# Minibinder variants against a GreA/GreB family elongation factor

The target is a GreA/GreB family elongation factor from an unclassified Bradyrhizobium.

Target sequence: MTDENNLEGVIRMGSRVTYRDDETGASREIVLVYPHEANIELNRVSVLTPVGAALIGLSPGQRIDFETPHKRTRGLTVLAVSE

Starting binder sequence: GPVTAEELFAMLDRIERLAAGIPPQFPEEDGEPALPQYEFRQNPRYRVELGRQRVRQAAGNAAAREPLLELIRLFLRVVREMLQ

A model of the two together, with the target as the first chain:
């Protein structure tokens, strides 16, 4: 499916990501950043958070179920990725 | 050349071995983390297991491997800092 002209869209450091929390149906837009660049007021989310670590490397349409540090399962669906 | 899934698993195995030298973790926070900045007091063993899940999920997707390598390098940096 993907060829060299369609390698964009994979979430990486600096990506702007819209995702849906599949439990609540709520959507959020974040920018995935290095830890020292994190800023909650600007929705800049560190890659070392559970959400950030779950999202990096995913593409639009992909979903991940992961266990939080508190033993809760969360499902996230990637809706959009831009740079 | 491009990083392989096998290499990523090997890095996670090394992080796990290093984590065995870390004293008991800070207490986990109660409840579900609500804030995007929730990374403090993370259990390095939790990070290793999440990393393995991520690598397994991406096994057929070479484009995901470099972003995952970057994540795992950060996990390694954090565990080394915890050992100092």
């Amino acid at each position: 499916m993907t060829d060299e002209n369609n390698l964009e869209g994979v979430i990486r450091m600096g990506s702007r990501v819209t995702y849906r929390d599949d439990e609540t149906g709520a959507s959020r837009e974040i920018v995935l950043v290095y830890p020292h660049e994190a800023n909650i007021e600007l929705n800049r989310v560190s890659v070392l958070t559970p959400v950030g670590a779950a999202l990096i490397g995913l593409s639009p349409g992909q979903r991940i179920d992961f266990e939080t540090p508190h033993k809760r399962t969360r499902g996230l669906t990637v809706l959009a990725v831009s740079e | 050349g491009p990083v392989t899934a096998e290499e990523l698993f090997a890095m996670l195995d090394r992080i796990e071995r290093l984590a065995a030298g870390i004293p008991p973790q800070f207490p986990e926070e109660d409840g579900e983390p609500a804030l995007p900045q929730y990374e403090f007091r993370q259990n390095p063993r939790y990070r290793v297991e999440l990393g393995r899940q991520r690598v397994r999920q991406a096994a057929g997707n070479a484009a995901a491997r470099e972003p995952l390598l970057e994540l795992i390098r950060l996990f390694l940096r954090v565990v080394r800092e915890m050992l100092q």

All structures and binding effects described here are computed predictions, and none has been measured.

## The binder's third helix and flanking contacts

The first variant is Q57V/F75Y. In the starting design, the initial incumbent, binder Q57 hydrogen-bonds to the backbone of target R63 and rests against target I64, while binder F75 contacts target L48. The pair is predicted to be severely damaging. No reliable binding pose emerges. Valine cannot make glutamine's side-chain hydrogen bond, and tyrosine brings a hydroxyl to a nonpolar contact, so either mutation could be responsible.

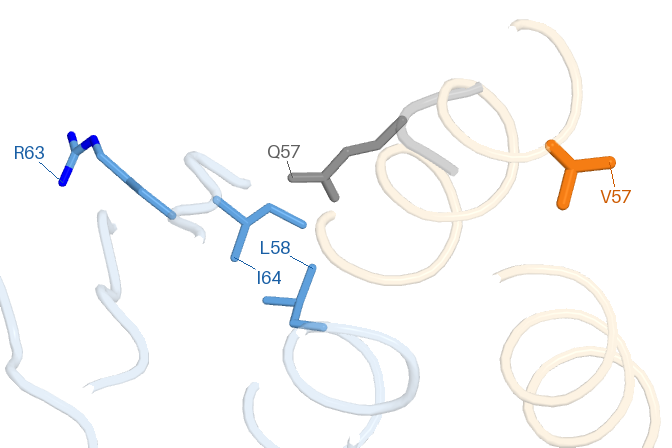
Q57V is overlaid on the earlier pose, with the old side chain gray, the new one orange, and target L58, R63 and I64 blue. Dashes in these pictures mark polar contacts in a single prediction; only those that persist from model to model count as bonds in the text.

P36G/N61E replaces a second-helix proline that contacts target I40 and a loop asparagine that grazes target G57. This variant is predicted to impair binding greatly, and its placement on the target becomes uncertain. Glycine may both remove a nonpolar contact and loosen the helix, although the added charge at binder position 61 could also contribute.

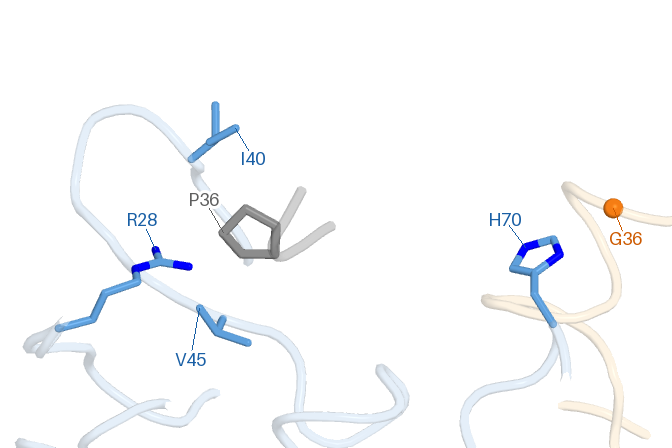
P36G is superimposed on the earlier pose beside target R28, I40, V45 and H70.

In Y38L/A64E, the original loop tyrosine lightly touches target P50, and the fourth-helix alanine sits against target G57. A large impairment is predicted. Binder L38 only brushes target P69 and H70, while binder E64 keeps the G57 contact and hydrogen-bonds to target Q62. Target L48 exchanges its contact with binder E39 for one with binder L74. These changes do not clearly explain so large a penalty.

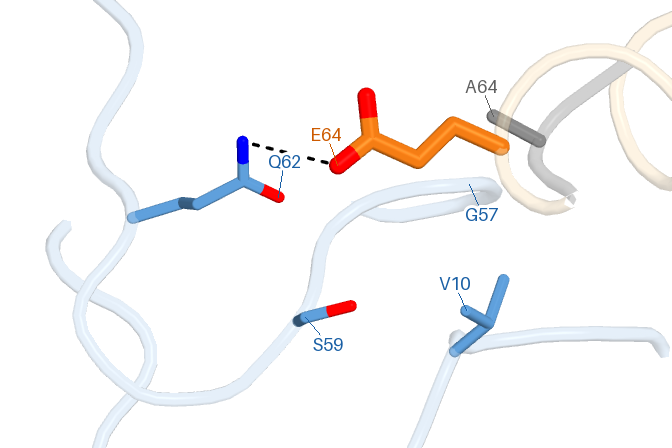
A64E appears with target V10, G57, S59 and Q62.

Y46H/R54E alters the third helix. Binder Y46 lies against target P50, E67, T68 and P69 and hydrogen-bonds to the E67 backbone. Binder R54 hydrogen-bonds to the backbones of target A53, A54 and I56 and leans on target A54 and L58. The combination is predicted to be highly damaging, leaving no dependable pose. Glutamate cannot donate hydrogen bonds to backbone carbonyls as arginine does, and histidine may be too short to replace tyrosine.

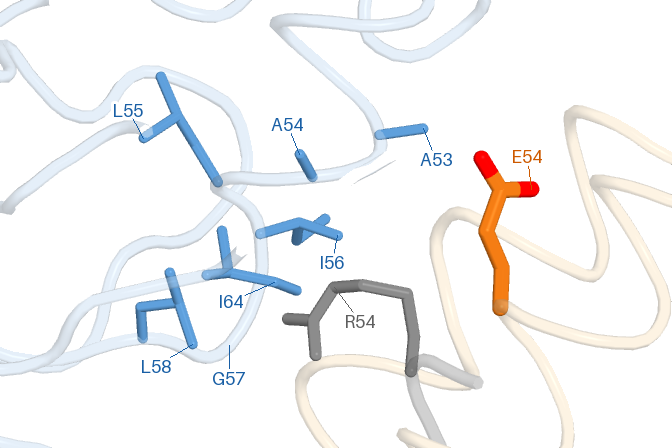
R54E is shown with target residues A53 through L58 and I64.

E32S/Q57F changes a glutamate in marginal contact with target R74 and the glutamine that meets target R63 and I64. It is predicted to impair binding severely, and the binder cannot be placed with confidence. Phenylalanine, like valine, cannot keep the side-chain bond to target R63. That shared loss is a plausible cause, though neither mutation of binder Q57 is tested alone.

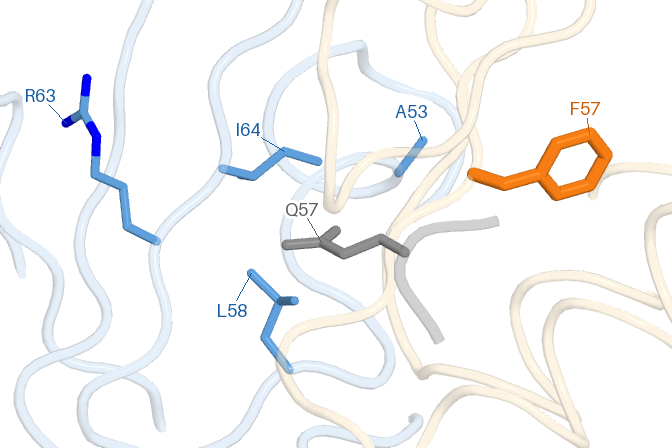
Q57F is laid onto the earlier pose near target A53, L58, R63 and I64.

## The binder's fourth helix and surrounding contacts

Y38K/L71F replaces the tyrosine at the edge of target P50 and a fourth-helix leucine nestled against target V47, A53 and I56. The prediction is strongly damaging. Binder K38 has no lasting contact, whereas binder F71 keeps the leucine's partners and adds target L48. The pose shifts, with binder L74 gaining target P35 and L48 and binder R54 losing its bond to target A53. The larger ring may displace the binder, or the loss of an aromatic residue at position 38 may be costly.

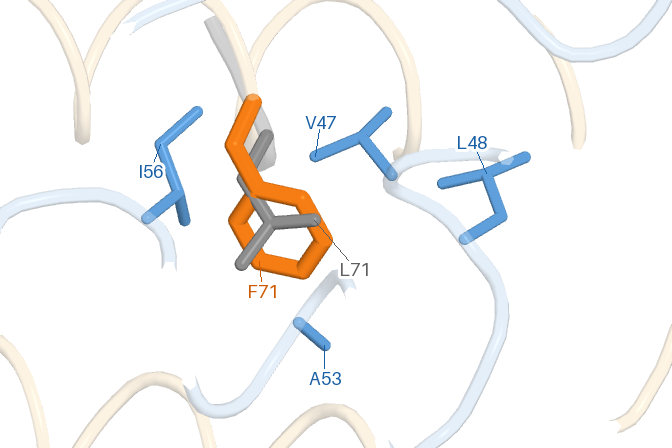
L71F is drawn with target V47, L48, A53 and I56.

R54E/A63I reverses the charge of the arginine bonded to the backbones of target A53, A54 and I56, and enlarges an alanine that skims target V10. Binding is predicted to be greatly impaired, with no well-defined complex. Both variants containing R54E behave this way despite different accompanying mutations, which suggests that the arginine's hydrogen bonds help anchor the binder.

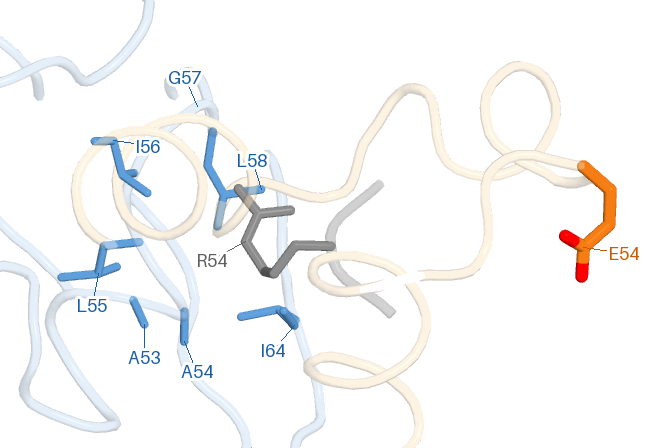
R54E is overlaid on the earlier pose alongside target A53 through L58 and I64.

L68N/L74F lies within the fourth helix, where binder L68 makes slight contact with target I56 and binder L74 rests on target Y34. This pair is predicted to be very damaging, and no credible pose results. Asparagine is polar and a poorer helix former than leucine, while phenylalanine may crowd the target's tyrosine. The two effects cannot be separated.

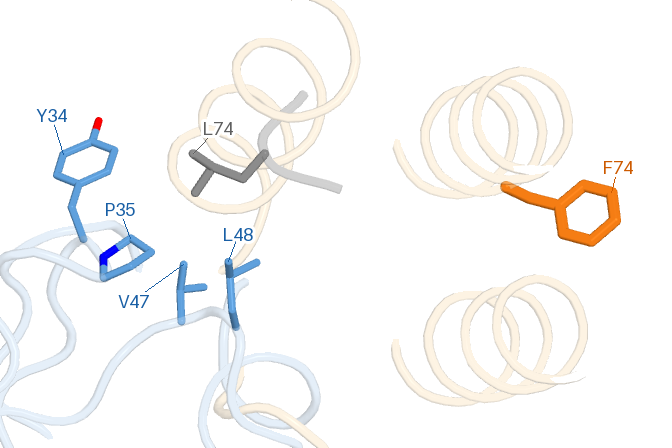
L74F is superimposed on the earlier pose with target Y34, P35, V47 and L48.

E28D/E70I mutates two glutamates. Binder E28 grazes target H70 from a loop, and binder E70 contacts target M13 and Y34, hydrogen-bonding to the latter. The variant is predicted to impair binding sharply. Binder D28 has no persistent partner, and binder I70 retains only target M13. Binder Y46 and R54 also lose their bonds to target E67 and A53, respectively, and binder E39 leaves target L48. Losing the link to target Y34 may loosen the wider interface.

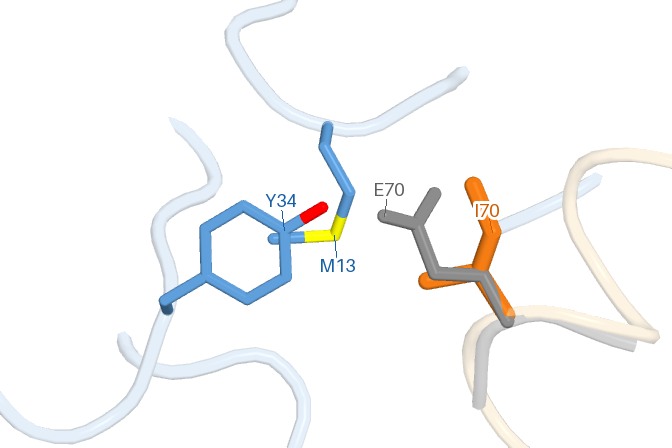
E70I is shown beside target M13 and Y34.

P36Y/L50P exchanges the proline on target I40 and a third-helix leucine on target F66. The predicted damage is large. Binder Y36 now meets target T49 and binder P50 meets target A53, while the contacts of binder E39, A64 and E70 with target L48, G57 and M13, respectively, disappear. A proline within the third helix probably distorts it, though tyrosine may also fit poorly at position 36.

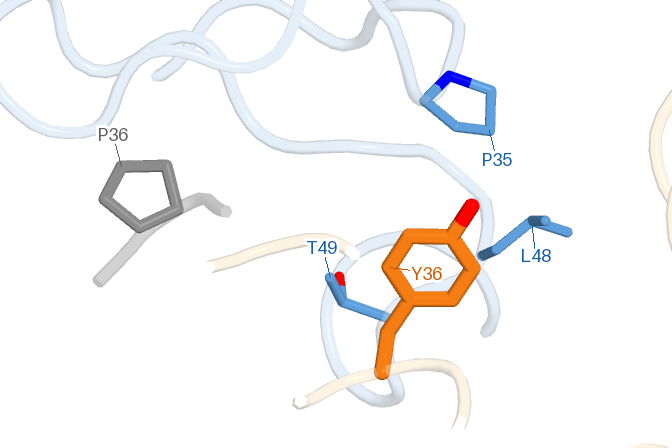
P36Y appears near target P35, L48 and T49, with the old binder laid onto the new pose.

In D30Q/P67S, the original loop aspartate brushes target H70, and the fourth-helix proline lies against target R12, I56 and G57. These mutations are predicted to impair binding heavily. Neither new residue holds a steady contact, and the binder shifts, separating its Y46 from target T68 and P69 and its E39 from target L48. Polar serine may suit this close approach poorly, but the aspartate could matter too.

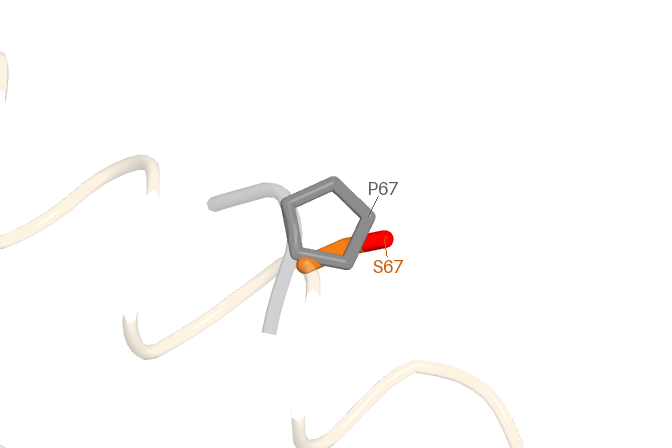
P67S is shown with the old binder laid onto the new pose and no target residue near enough to draw.

A63H/E70K changes the alanine bordering target V10 and the glutamate that engages target M13 and Y34. It is predicted to be severely damaging, and the binding geometry is unresolved. Lysine reverses the charge and cannot accept a hydrogen bond from the target's tyrosine, while histidine may be too bulky at binder position 63.

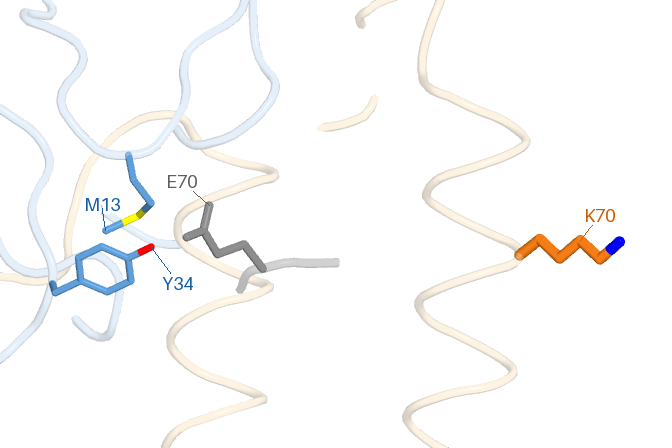
E70K is overlaid on the earlier pose next to target M13 and Y34.

Q53E/E70Q swaps amide and acid groups. Binder Q53 hydrogen-bonds to the backbone of target D65, and binder E70 to target Y34. Although side-chain shapes hardly change, a major impairment is predicted, with no trustworthy pose. Glutamate at position 53 would be unable to donate to a backbone carbonyl, and glutamine at 70 may be a weaker acceptor. The starting design remains the incumbent.

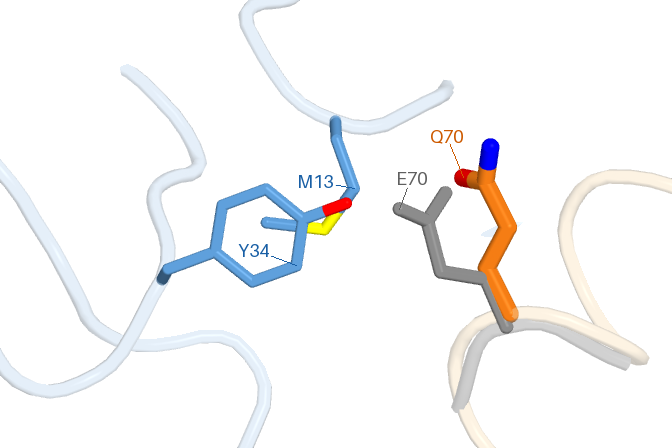
E70Q is drawn with target M13 and Y34.

## The binder's second helix and contacts with target loops

E32Q/L35K affects the second helix, where binder E32 only skims target R74 and binder L35 has no consistent partner. The pair is predicted to be tolerated, with binding about unchanged, and is not carried forward. Neither replacement makes a stable contact, which probably explains the neutral result. Binder E39 again leaves target L48, so that loss alone is unlikely to explain the earlier penalties.

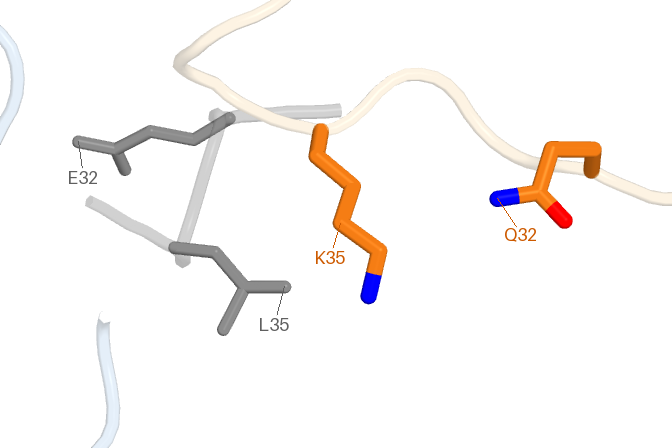
E32Q/L35K is shown with the old binder laid onto the new pose and no target residue within drawing range.

R47H/P67A replaces a third-helix arginine that grazes target L48 and the proline against target R12, I56 and G57. This variant is predicted to improve binding and becomes the incumbent. Binder H47 hydrogen-bonds to the backbone of target L48, while binder A67 only lightly touches the proline's former partners and target I11. Binder L50 gains target P50 and A54, and binder A63 settles against target V10, although binder R54 loses its bond to target A53. The histidine's new bond may supply the benefit, and alanine, unlike serine, is nonpolar and favors a helix. Neither mutation is isolated.

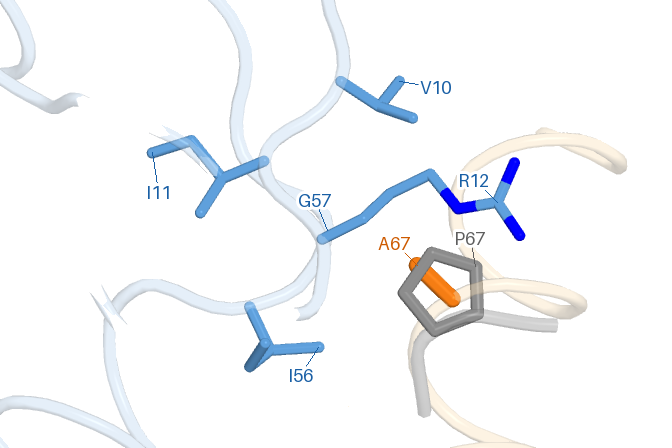
P67A appears with target V10, I11, R12, I56 and G57.

P36L/Y38F is made on this incumbent, in which binder P36 contacts target I40 and binder Y38 rests on target P69. It is predicted to be advantageous, and both mutations are carried forward. Binder L36 reaches target R28, I40, V45 and V51, and binder F38 lies against target P50 and P69. Binder F26 and P27 also gain contact with target P69, and the P27 backbone hydrogen-bonds to target H70. Binder L50 and L68 lose contact with target A54 and I56, respectively. Leucine plausibly fills a largely nonpolar patch better than proline, glycine or tyrosine, while phenylalanine offers an aromatic face to the target's prolines. Their separate contributions are unknown.

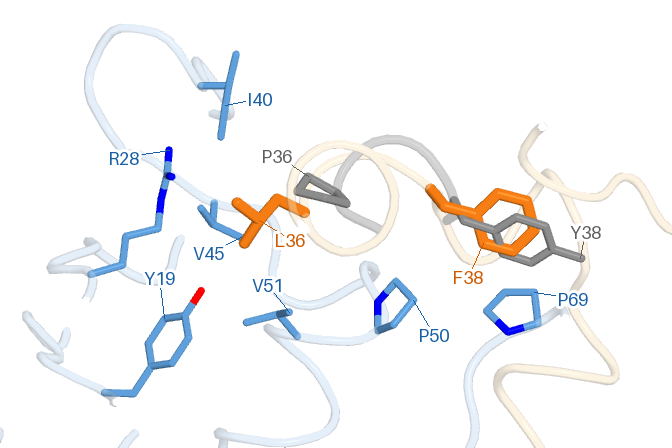
P36L/Y38F is shown among target Y19, R28, I40, V45, P50, V51 and P69.

E28D/Q37L shortens the loop glutamate at the edge of target H70 and replaces a glutamine that lies against target I40. The variant is predicted to impair binding greatly, so the incumbent stands. Neither new side chain has a lasting contact, and binder F26 and P27 lose their hold on the target's P69–H70 loop. New contacts from binder Q53 to target I64 and from binder A67 to target R12 do not compensate. Both variants containing E28D fare poorly, hinting at a disturbed binder loop, but Q37L may share responsibility.

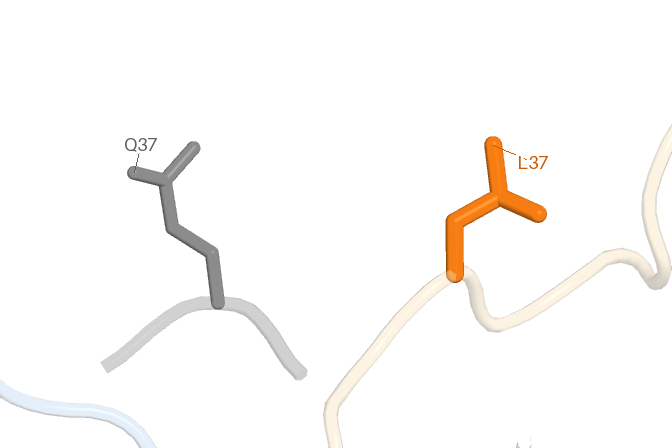
Q37L is shown with the old binder laid onto the new pose and no target residue close enough to include.

## The interface as a whole

The best design carries P36L/Y38F/R47H/P67A. It is predicted to bind far better than the starting design, with a confidently modelled interface.

Final binder sequence: GPVTAEELFAMLDRIERLAAGIPPQFPEEDGEPALLQFEFRQNPRYHVELGRQRVRQAAGNAAAREALLELIRLFLRVVREMLQ

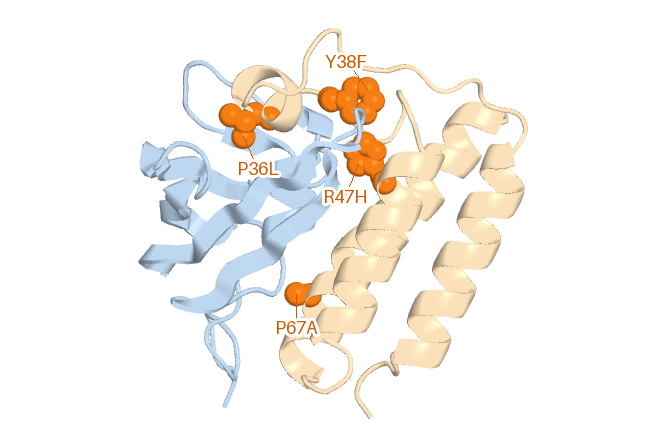
The whole final complex shows the target in pale blue, the binder in pale orange, and side chains that differ from the start as orange spheres.

The predictions favor a third helix whose side chains hydrogen-bond to the target's backbone: binder Y46 to target E67, H47 to target L48, Q53 to target D65, R54 to target A53, A54 and I56, and Q57 to target R63. These positions appear to need hydrogen-bond donors of suitable reach.

Around them, the models favor fitted nonpolar side chains. Leucine suits binder position 36, against target I40, V45 and V51, and phenylalanine suits position 38, against target P50 and P69. Binder L50 covers target F66, while binder L71, L74 and F75 cover the surface around target Y34, V47, L48 and I56. Small alanines at binder positions 63, 64 and 67 accommodate the approach to target V10 and G57. Binder D30, E32 and L35 also engage the target in the final model, but are not varied in that setting.

Because every mutation is paired, cautions about single residues are inferences. The predictions disfavor acids at binder positions 53 and 54, hydrophobic replacements for Q57, proline within the third helix, and larger residues along the fourth helix's contact face. They also favor retaining binder E28, Q37 and E70, although E28 and E70 are not among the final model's main contacts. Extra contacts alone do not ensure better predicted binding, and the favored designs add theirs while keeping most of the hydrogen bonds to the target's backbone.